The starting design is an 84-residue minibinder modelled against a cobalamin biosynthesis protein from Acetobacter. Its first strand pairs with a target strand, while the face of its sheet rests on a neighbouring helical patch. All structures and binding effects here are computed predictions, not experimental observations.

Target sequence: MKFYRTIAGLGWNSHATAEQAVHIVQEMMCHYGVVNLTCLAVPAFKTSRQLAGDVAARLDVPLCWVNDAELADIQPLCLTYSDVARRLTGFASVAEGCALVAAGAEAQLYGPGQKHGGIVCALAGGKKA

Starting binder sequence: MKFDGVSFEKHEEAVLKRVKEVAEQPEEERKKIEASVRRVTIDGKKFYLQIKPAEPVDGRRAFRVKLVAIGKKTEPLEFDPILN

Modelled complex:
């Protein structure tokens, strides 16, 4: 299946670093054979915009901000859920949700979100522009 | 039951039509549908739609469907149609 868009979605806590985020994104890209990203998708509710900007700059991709309404609507369609994330942010699946929203009209997760060092990363492909 | 201000029967009919169209695809194309999330318009309103294959029932093809109204903060509509 060929995708026109390939998205990395992120969720993170206050202890996350940009280096850790870049590493997990690149590791997941390697695992799924993804060469290029369309954008880095992040939740609009994050007050620490410096991390998102730093990660996007290091990956050389634009940011896609996913608003609360979009993220809420997509929650039932995610693969994995965290009770801790739901309690802290109001959303049980931030990385997967952001990736799916940003992937567009026909979105598919490459797999479940992966957690490392206070960061969750998910990849999604969009089958239509 | 109402969903986004329209009767459940109207949404169910529209979704069942799409399930039948998916079911008529070649086997290889149907295998690509799992976990896909589609944006669709039904009666002028926008939804997220996910159609997954489910275990056959008495040798008949079965599906699991989720429908979520975009922008409405409603519970997802879920049902498991069986086709013959």
């Amino acid at each position: 299946m060929k995708f026109y868009r390939t998205i990395a979605g992120l969720g993170w806590n206050s202890h996350a670093t940009a280096e850790q985020a870049v590493h997990i994104v690149q590791e997941m890209m390697c695992h799924y054979g993804v060469v290029n990203l369309t954008c880095l998708a992040v939740p609009a509710f994050k007050t620490s915009r410096q991390l998102a900007g730093d990660v996007a700059a290091r990956l050389d991709v634009p940011l896609c901000w996913v608003n609360d309404a979009e993220l809420a609507d997509i929650q039932p369609l995610c693969l994995t859920y965290s009770d801790v994330a739901r309690r802290l942010t109001g959303f049980a699946s931030v990385a997967e949700g952001c990736a799916l929203v940003a992937a567009g009209a026909e979105a598919q997760l490459y797999g479940p979100g992966q957690k490392h060092g206070g960061i969750v990363c998910a990849l999604a492909g969009g089958k239509k522009a | 039951m109402k969903f986004d201000g329209v009767s459940f029967e109207k949404h169910e009919e529209a979704v069942l039509k799409r399930v039948k169209e998916v079911a008529e695809q070649p086997e290889e194309e149907r295998k690509k549908i799992e976990a896909s999330v589609r944006r669709v318009t039904i009666d002028g309103k926008k939804f997220y739609l996910q159609i997954k294959p489910a275990e056959p029932v008495d040798g008949r093809r079965a599906f699991r469907v989720k429908l979520v109204a975009i922008g409405k903060k409603t519970e997802p509509l879920e049902f498991d149609p069986i086709l013959n």

Along the paired strand, binder V37 and R39 make backbone hydrogen bonds to target A107 and A105. Binder V37, Y48, Q50, K66 and V68 gather around target L77, and the backbone of binder G71 hydrogen-bonds to target D73. Each step edits the parent sequence, meaning the best design so far, and is judged against it.

V68->E may render the binder far less potent at binding than the parent sequence. The valine, on the third strand, lies against target D73, P76 and L77; with glutamate, no reliable pose emerges. A carboxylate probably sits badly between nonpolar side chains and an aspartate. Valine stays.

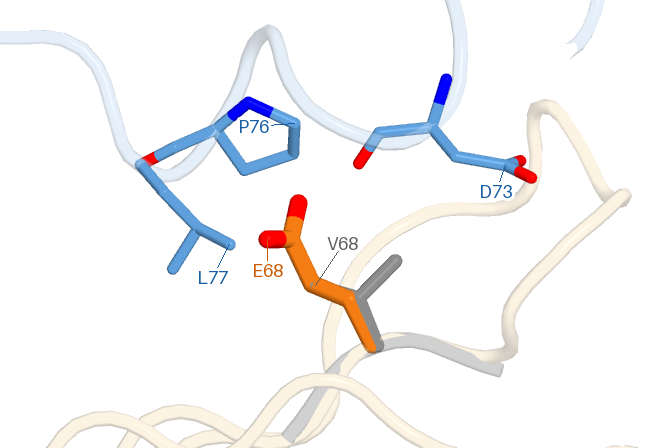
V68->E laid onto the parent's pose, with the old side chain gray, the new one orange, and target D73, P76 and L77 blue. In every panel, a dashed line is a polar contact in that particular model; the text counts only contacts that most of the models share.

The predicted outcome of I70->A for target engagement is essentially no change. This loop isoleucine only grazes target D73, and alanine makes no lasting contact, so the bulk seems dispensable. Contacts shift elsewhere, with binder R39 letting go of target V101 and G104, and the edit is not kept.

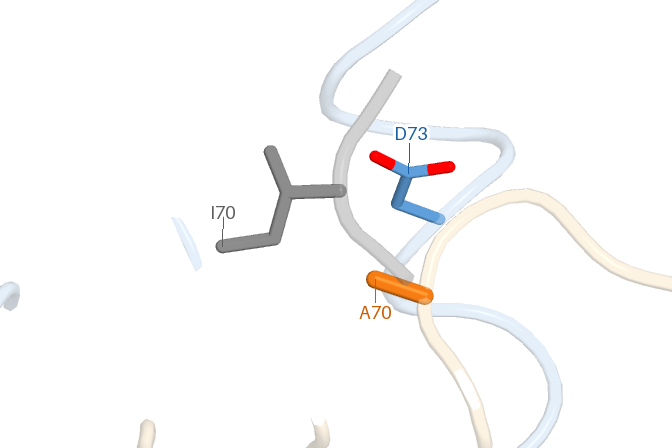
I70->A beside target D73.

Relative to the parent sequence, A35->I strengthens the predicted association. The first-strand alanine merely brushes target A107 and Q108. Isoleucine reaches target C78, L79 and L109 and makes a backbone hydrogen bond to L109, while binder I33 and E34 also gain contacts. A beta-branched hydrophobic residue plausibly both favors the strand and covers nonpolar surface. The edit is carried forward.

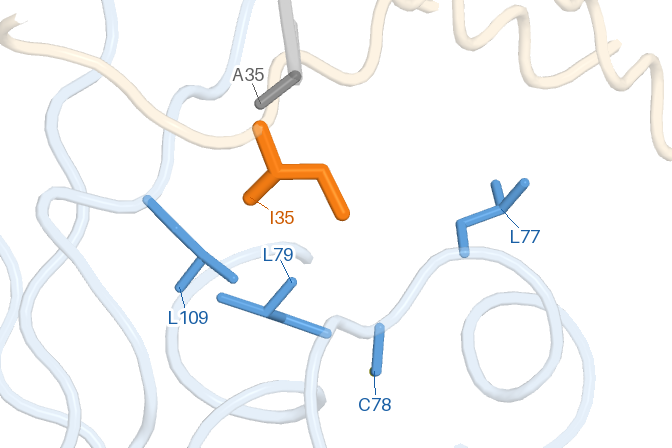
A35->I with target L77, C78, L79 and L109.

Should the binder carry R39->T, its affinity is expected to fall. Besides pairing with target A105, this first-strand arginine lies along target G104 and A105 and hydrogen-bonds to the backbone of V101. Threonine holds none of these contacts steadily and is presumably too short to replace that reach. Arginine is retained.

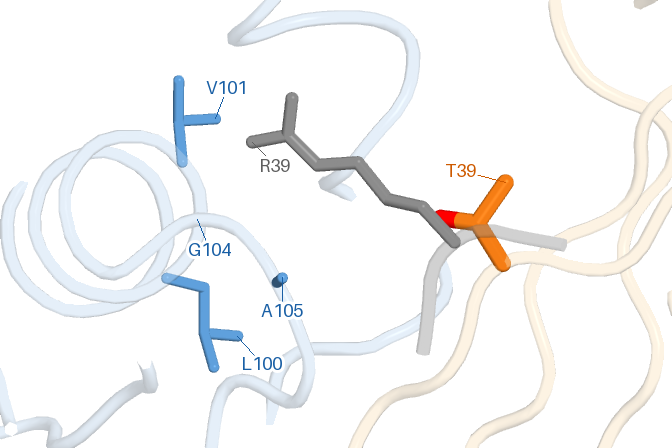
R39->T with target L100, V101, G104 and A105.

Predicted affinity following Y48->V turns out much lower. From the second strand, tyrosine spans target D73, I74 and L77, whereas valine touches only L77. The broad ring seems to cover this helical patch as a small side chain cannot, and it stays.

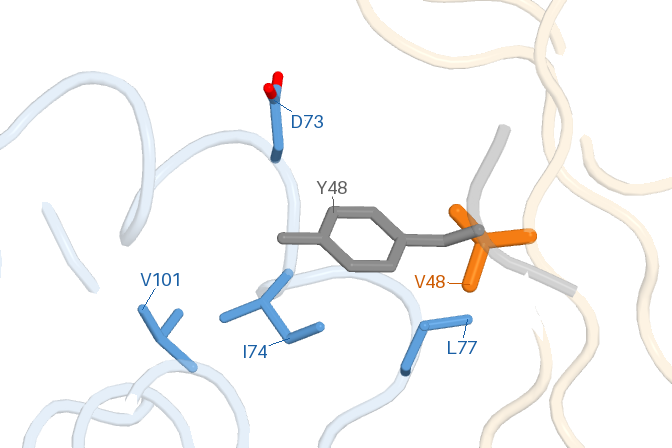
Y48->V with target D73, I74, L77 and V101.

For V37->M, the computed effect is strongly unfavorable. Valine nestles against target L77 and L100 while its backbone pairs with A107; the methionine variant cannot be placed with confidence. Both residues are hydrophobic, so shape is the likely issue, with a longer, unbranched chain fitting poorly where the strands meet. The edit is dropped.

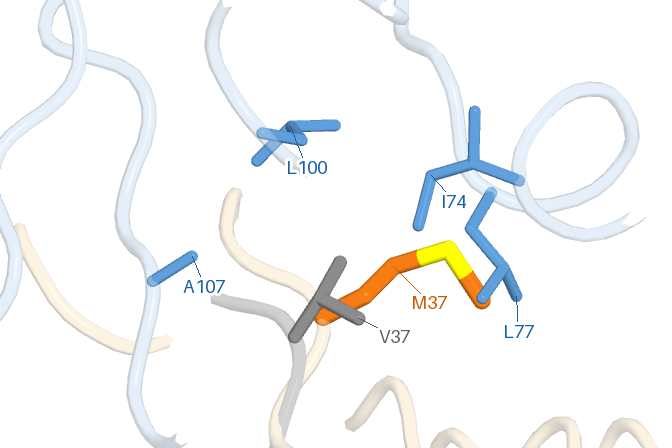
V37->M laid onto the parent's pose, with target I74, L77, L100 and A107.

I70->D is predicted to leave the binder far less potent than the parent sequence. A glancing contact with target D73 becomes a close approach of two negative charges. Since alanine is tolerated here, repulsion is a better explanation than lost bulk. The parent sequence stands.

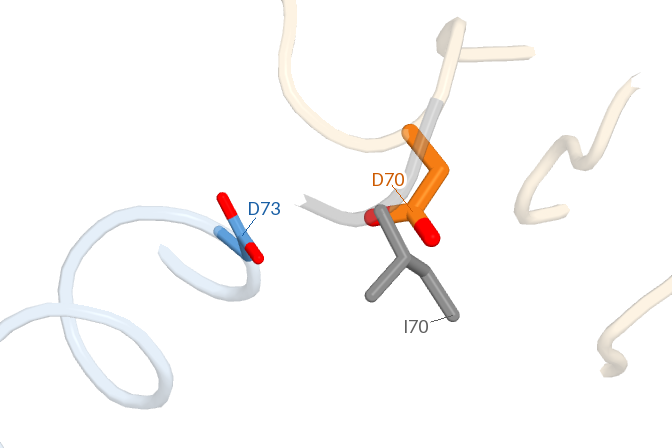
I70->D beside target D73.

The modelled outcome of Q25->G for engagement is a loss. The loop glutamine only skims target K127, and glycine has no steady partner, but binder I33 and E34 also lose contacts with target Q108, L79 and G111. Added loop flexibility might unsettle that end of the interface. Glutamine remains.

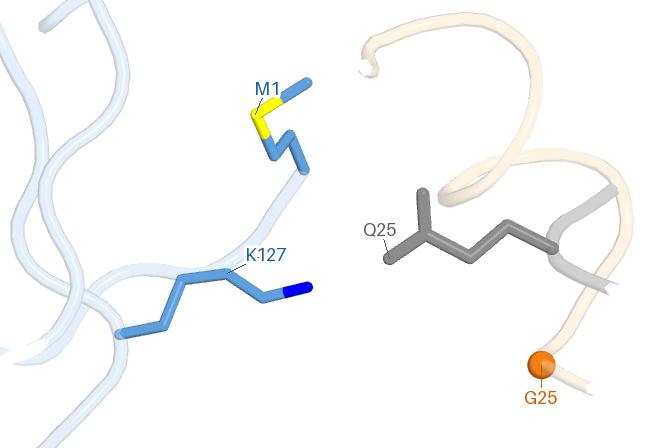
Q25->G with target M1 and K127.

Compared with the parent sequence, R38->Y tightens the predicted association. In the parent, this first-strand arginine hardly meets target A105 and E106, whereas tyrosine settles against E106. The ring may offer a firmer surface for the glutamate's methylenes, and tyrosine suits a strand. Elsewhere, binder I33 picks up target Y110 and binder I35 loses target C78. The edit joins A35->I in the parent sequence.

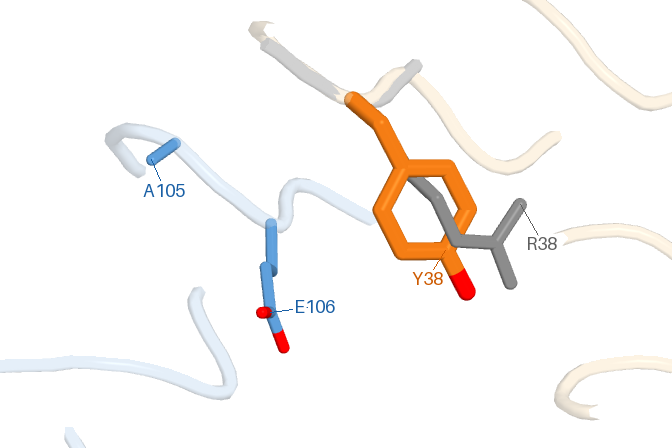
R38->Y with target A105 and E106.

Should the binder carry Y38->N, its affinity is expected to drop sharply. The ring that rests on target E106 is gone, and no dependable pose results. Asparagine's small surface and weak strand preference could both contribute. Tyrosine is kept.

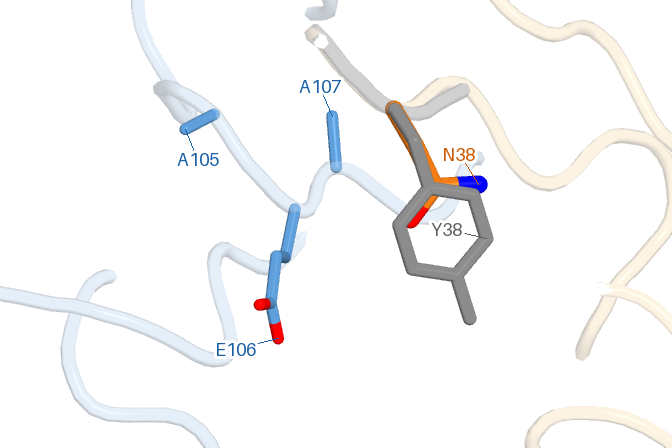
Y38->N laid onto the parent's pose, with target A105, E106 and A107.

Computed affinity after K52->Y comes out much lower. The second-strand lysine makes only passing contact with target L79, and tyrosine makes none that persists. The contacts do not explain so large a loss, and lysine stays.

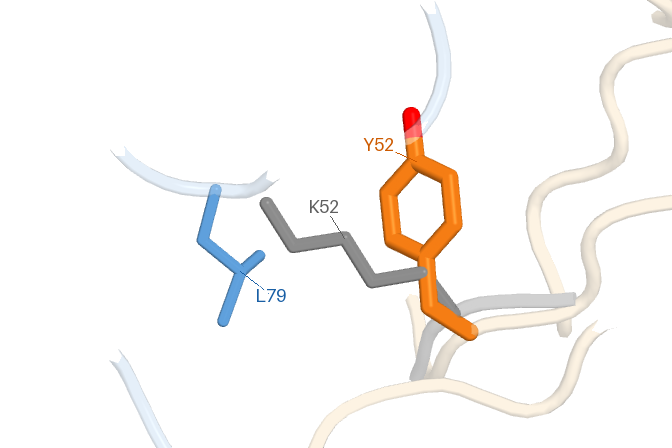
K52->Y near target L79.

For R39->V, the predicted effect on binding is unfavorable. Valine preserves the backbone pairing and packing with target A105 but gives up target G104 and the hydrogen bond to V101. Strand pairing alone apparently cannot stand in for the long polar side chain, and the edit is set aside.

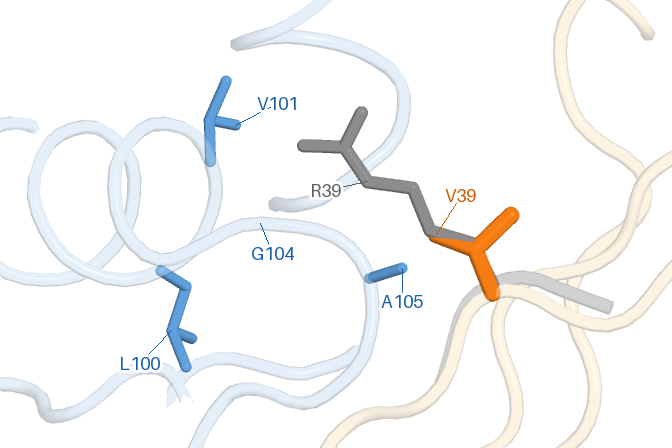
R39->V with target L100, V101, G104 and A105.

R39->L may make the binder much less potent than the parent sequence, by prediction. Leucine keeps the same contacts with target A105 as valine and likewise has no side-chain donor for target V101. The contacts do not say why it costs more than valine or threonine, though their beta-branching may suit the strand better. Arginine again remains.

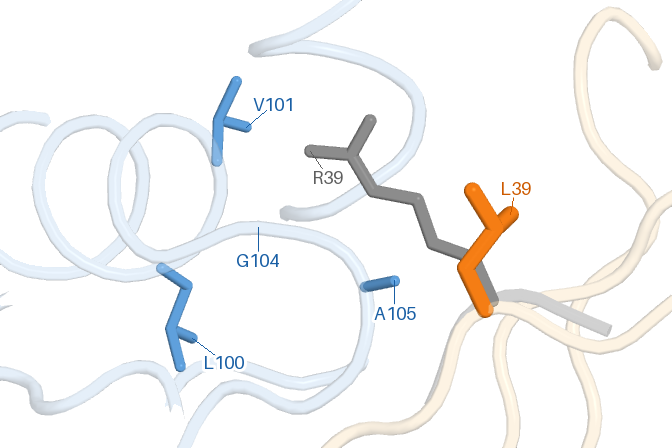
R39->L with target L100, V101, G104 and A105.

The predicted outcome of E34->I for engagement is an improvement. At the start of the first strand, glutamate already touches target L79, Y110 and G111 and pairs with the backbone of L109. Isoleucine preserves all this and adds packing against target L109 and P112. This largely nonpolar surface probably prefers a hydrocarbon to a charge. The edit is carried forward.

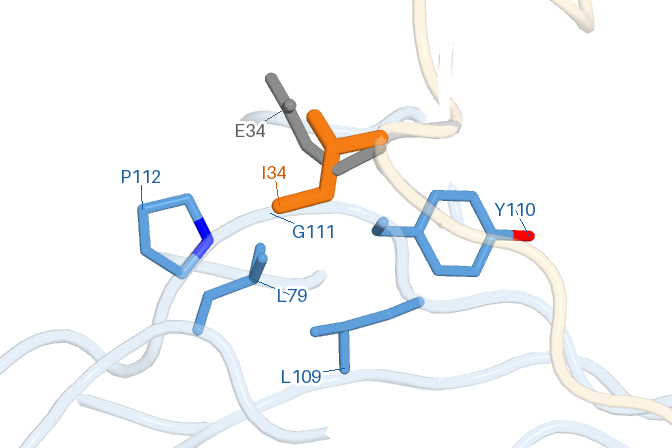
E34->I with target L79, L109, Y110, G111 and P112.

Relative to this updated parent sequence, Y38->N greatly weakens the modelled association. In this step the variant can be placed, but asparagine scarcely reaches target A105 and E106, and binder S36 loses its hydrogen bond to target Q108. The extra packing at binder position 34 does not appear to make up for the ring, so tyrosine stays.

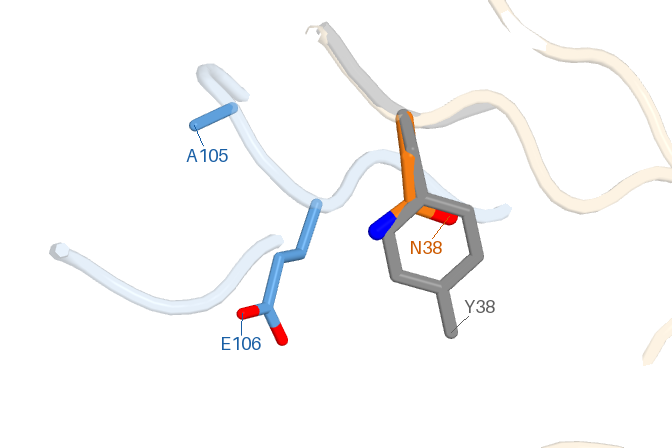
Y38->N with target A105 and E106.

Should the binder carry T41->E, its affinity is expected to hold about steady. Neither residue has a lasting target contact from this spot farther along the first strand, which probably explains the tolerance. Binder E29 loses its packing with target M1, and the edit is not adopted.

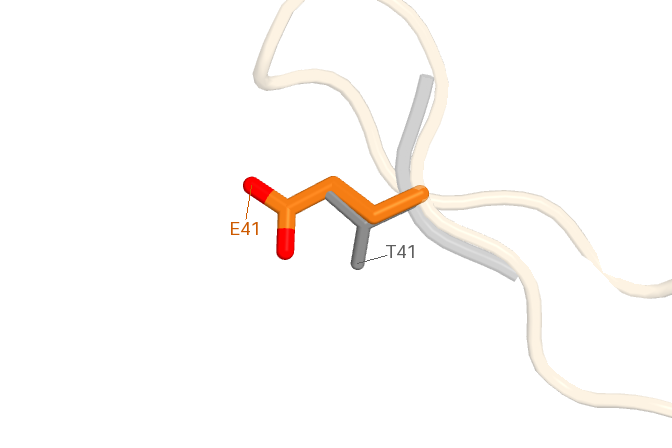
T41->E, with no target residue close enough to draw.

The best design overall carries E34->I + A35->I + R38->Y. It is predicted to bind far better than the starting design, and its interface is modelled with confidence.

Final binder sequence: MKFDGVSFEKHEEAVLKRVKEVAEQPEEERKKIIISVYRVTIDGKKFYLQIKPAEPVDGRRAFRVKLVAIGKKTEPLEFDPILN

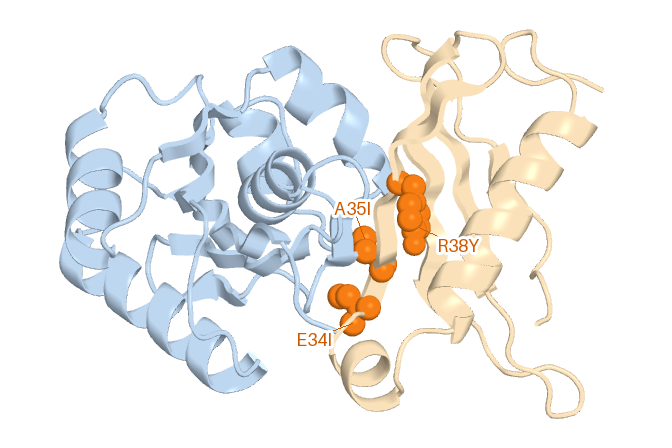
The final complex, with the target pale blue, the binder pale orange and the side chains that differ from the start as orange spheres.

For this target, the predictions favor a binder strand that pairs with the backbone of target A105, A107 and L109. Along it, they favor beta-branched hydrophobic residues at binder positions 34 and 35 against target L79 and L109, and a compact valine at 37 against target L77 and L100. Binder position 38 does best with an aromatic ring over target E106, and 39 with an arginine reaching toward the backbone of target V101. On the sheet face, binder Y48 and V68 supply a broad ring and a small nonpolar side chain to the patch around target L77.

The predictions disfavor acidic residues at binder positions 68 and 70, near target D73, as well as small replacements for either tyrosine, methionine at 37, and threonine or aliphatic residues at 39. Sparse contact does not guarantee freedom to edit: the binder tolerates alanine at 70 and glutamate at 41, yet glycine at 25 and tyrosine at 52 both cost predicted affinity.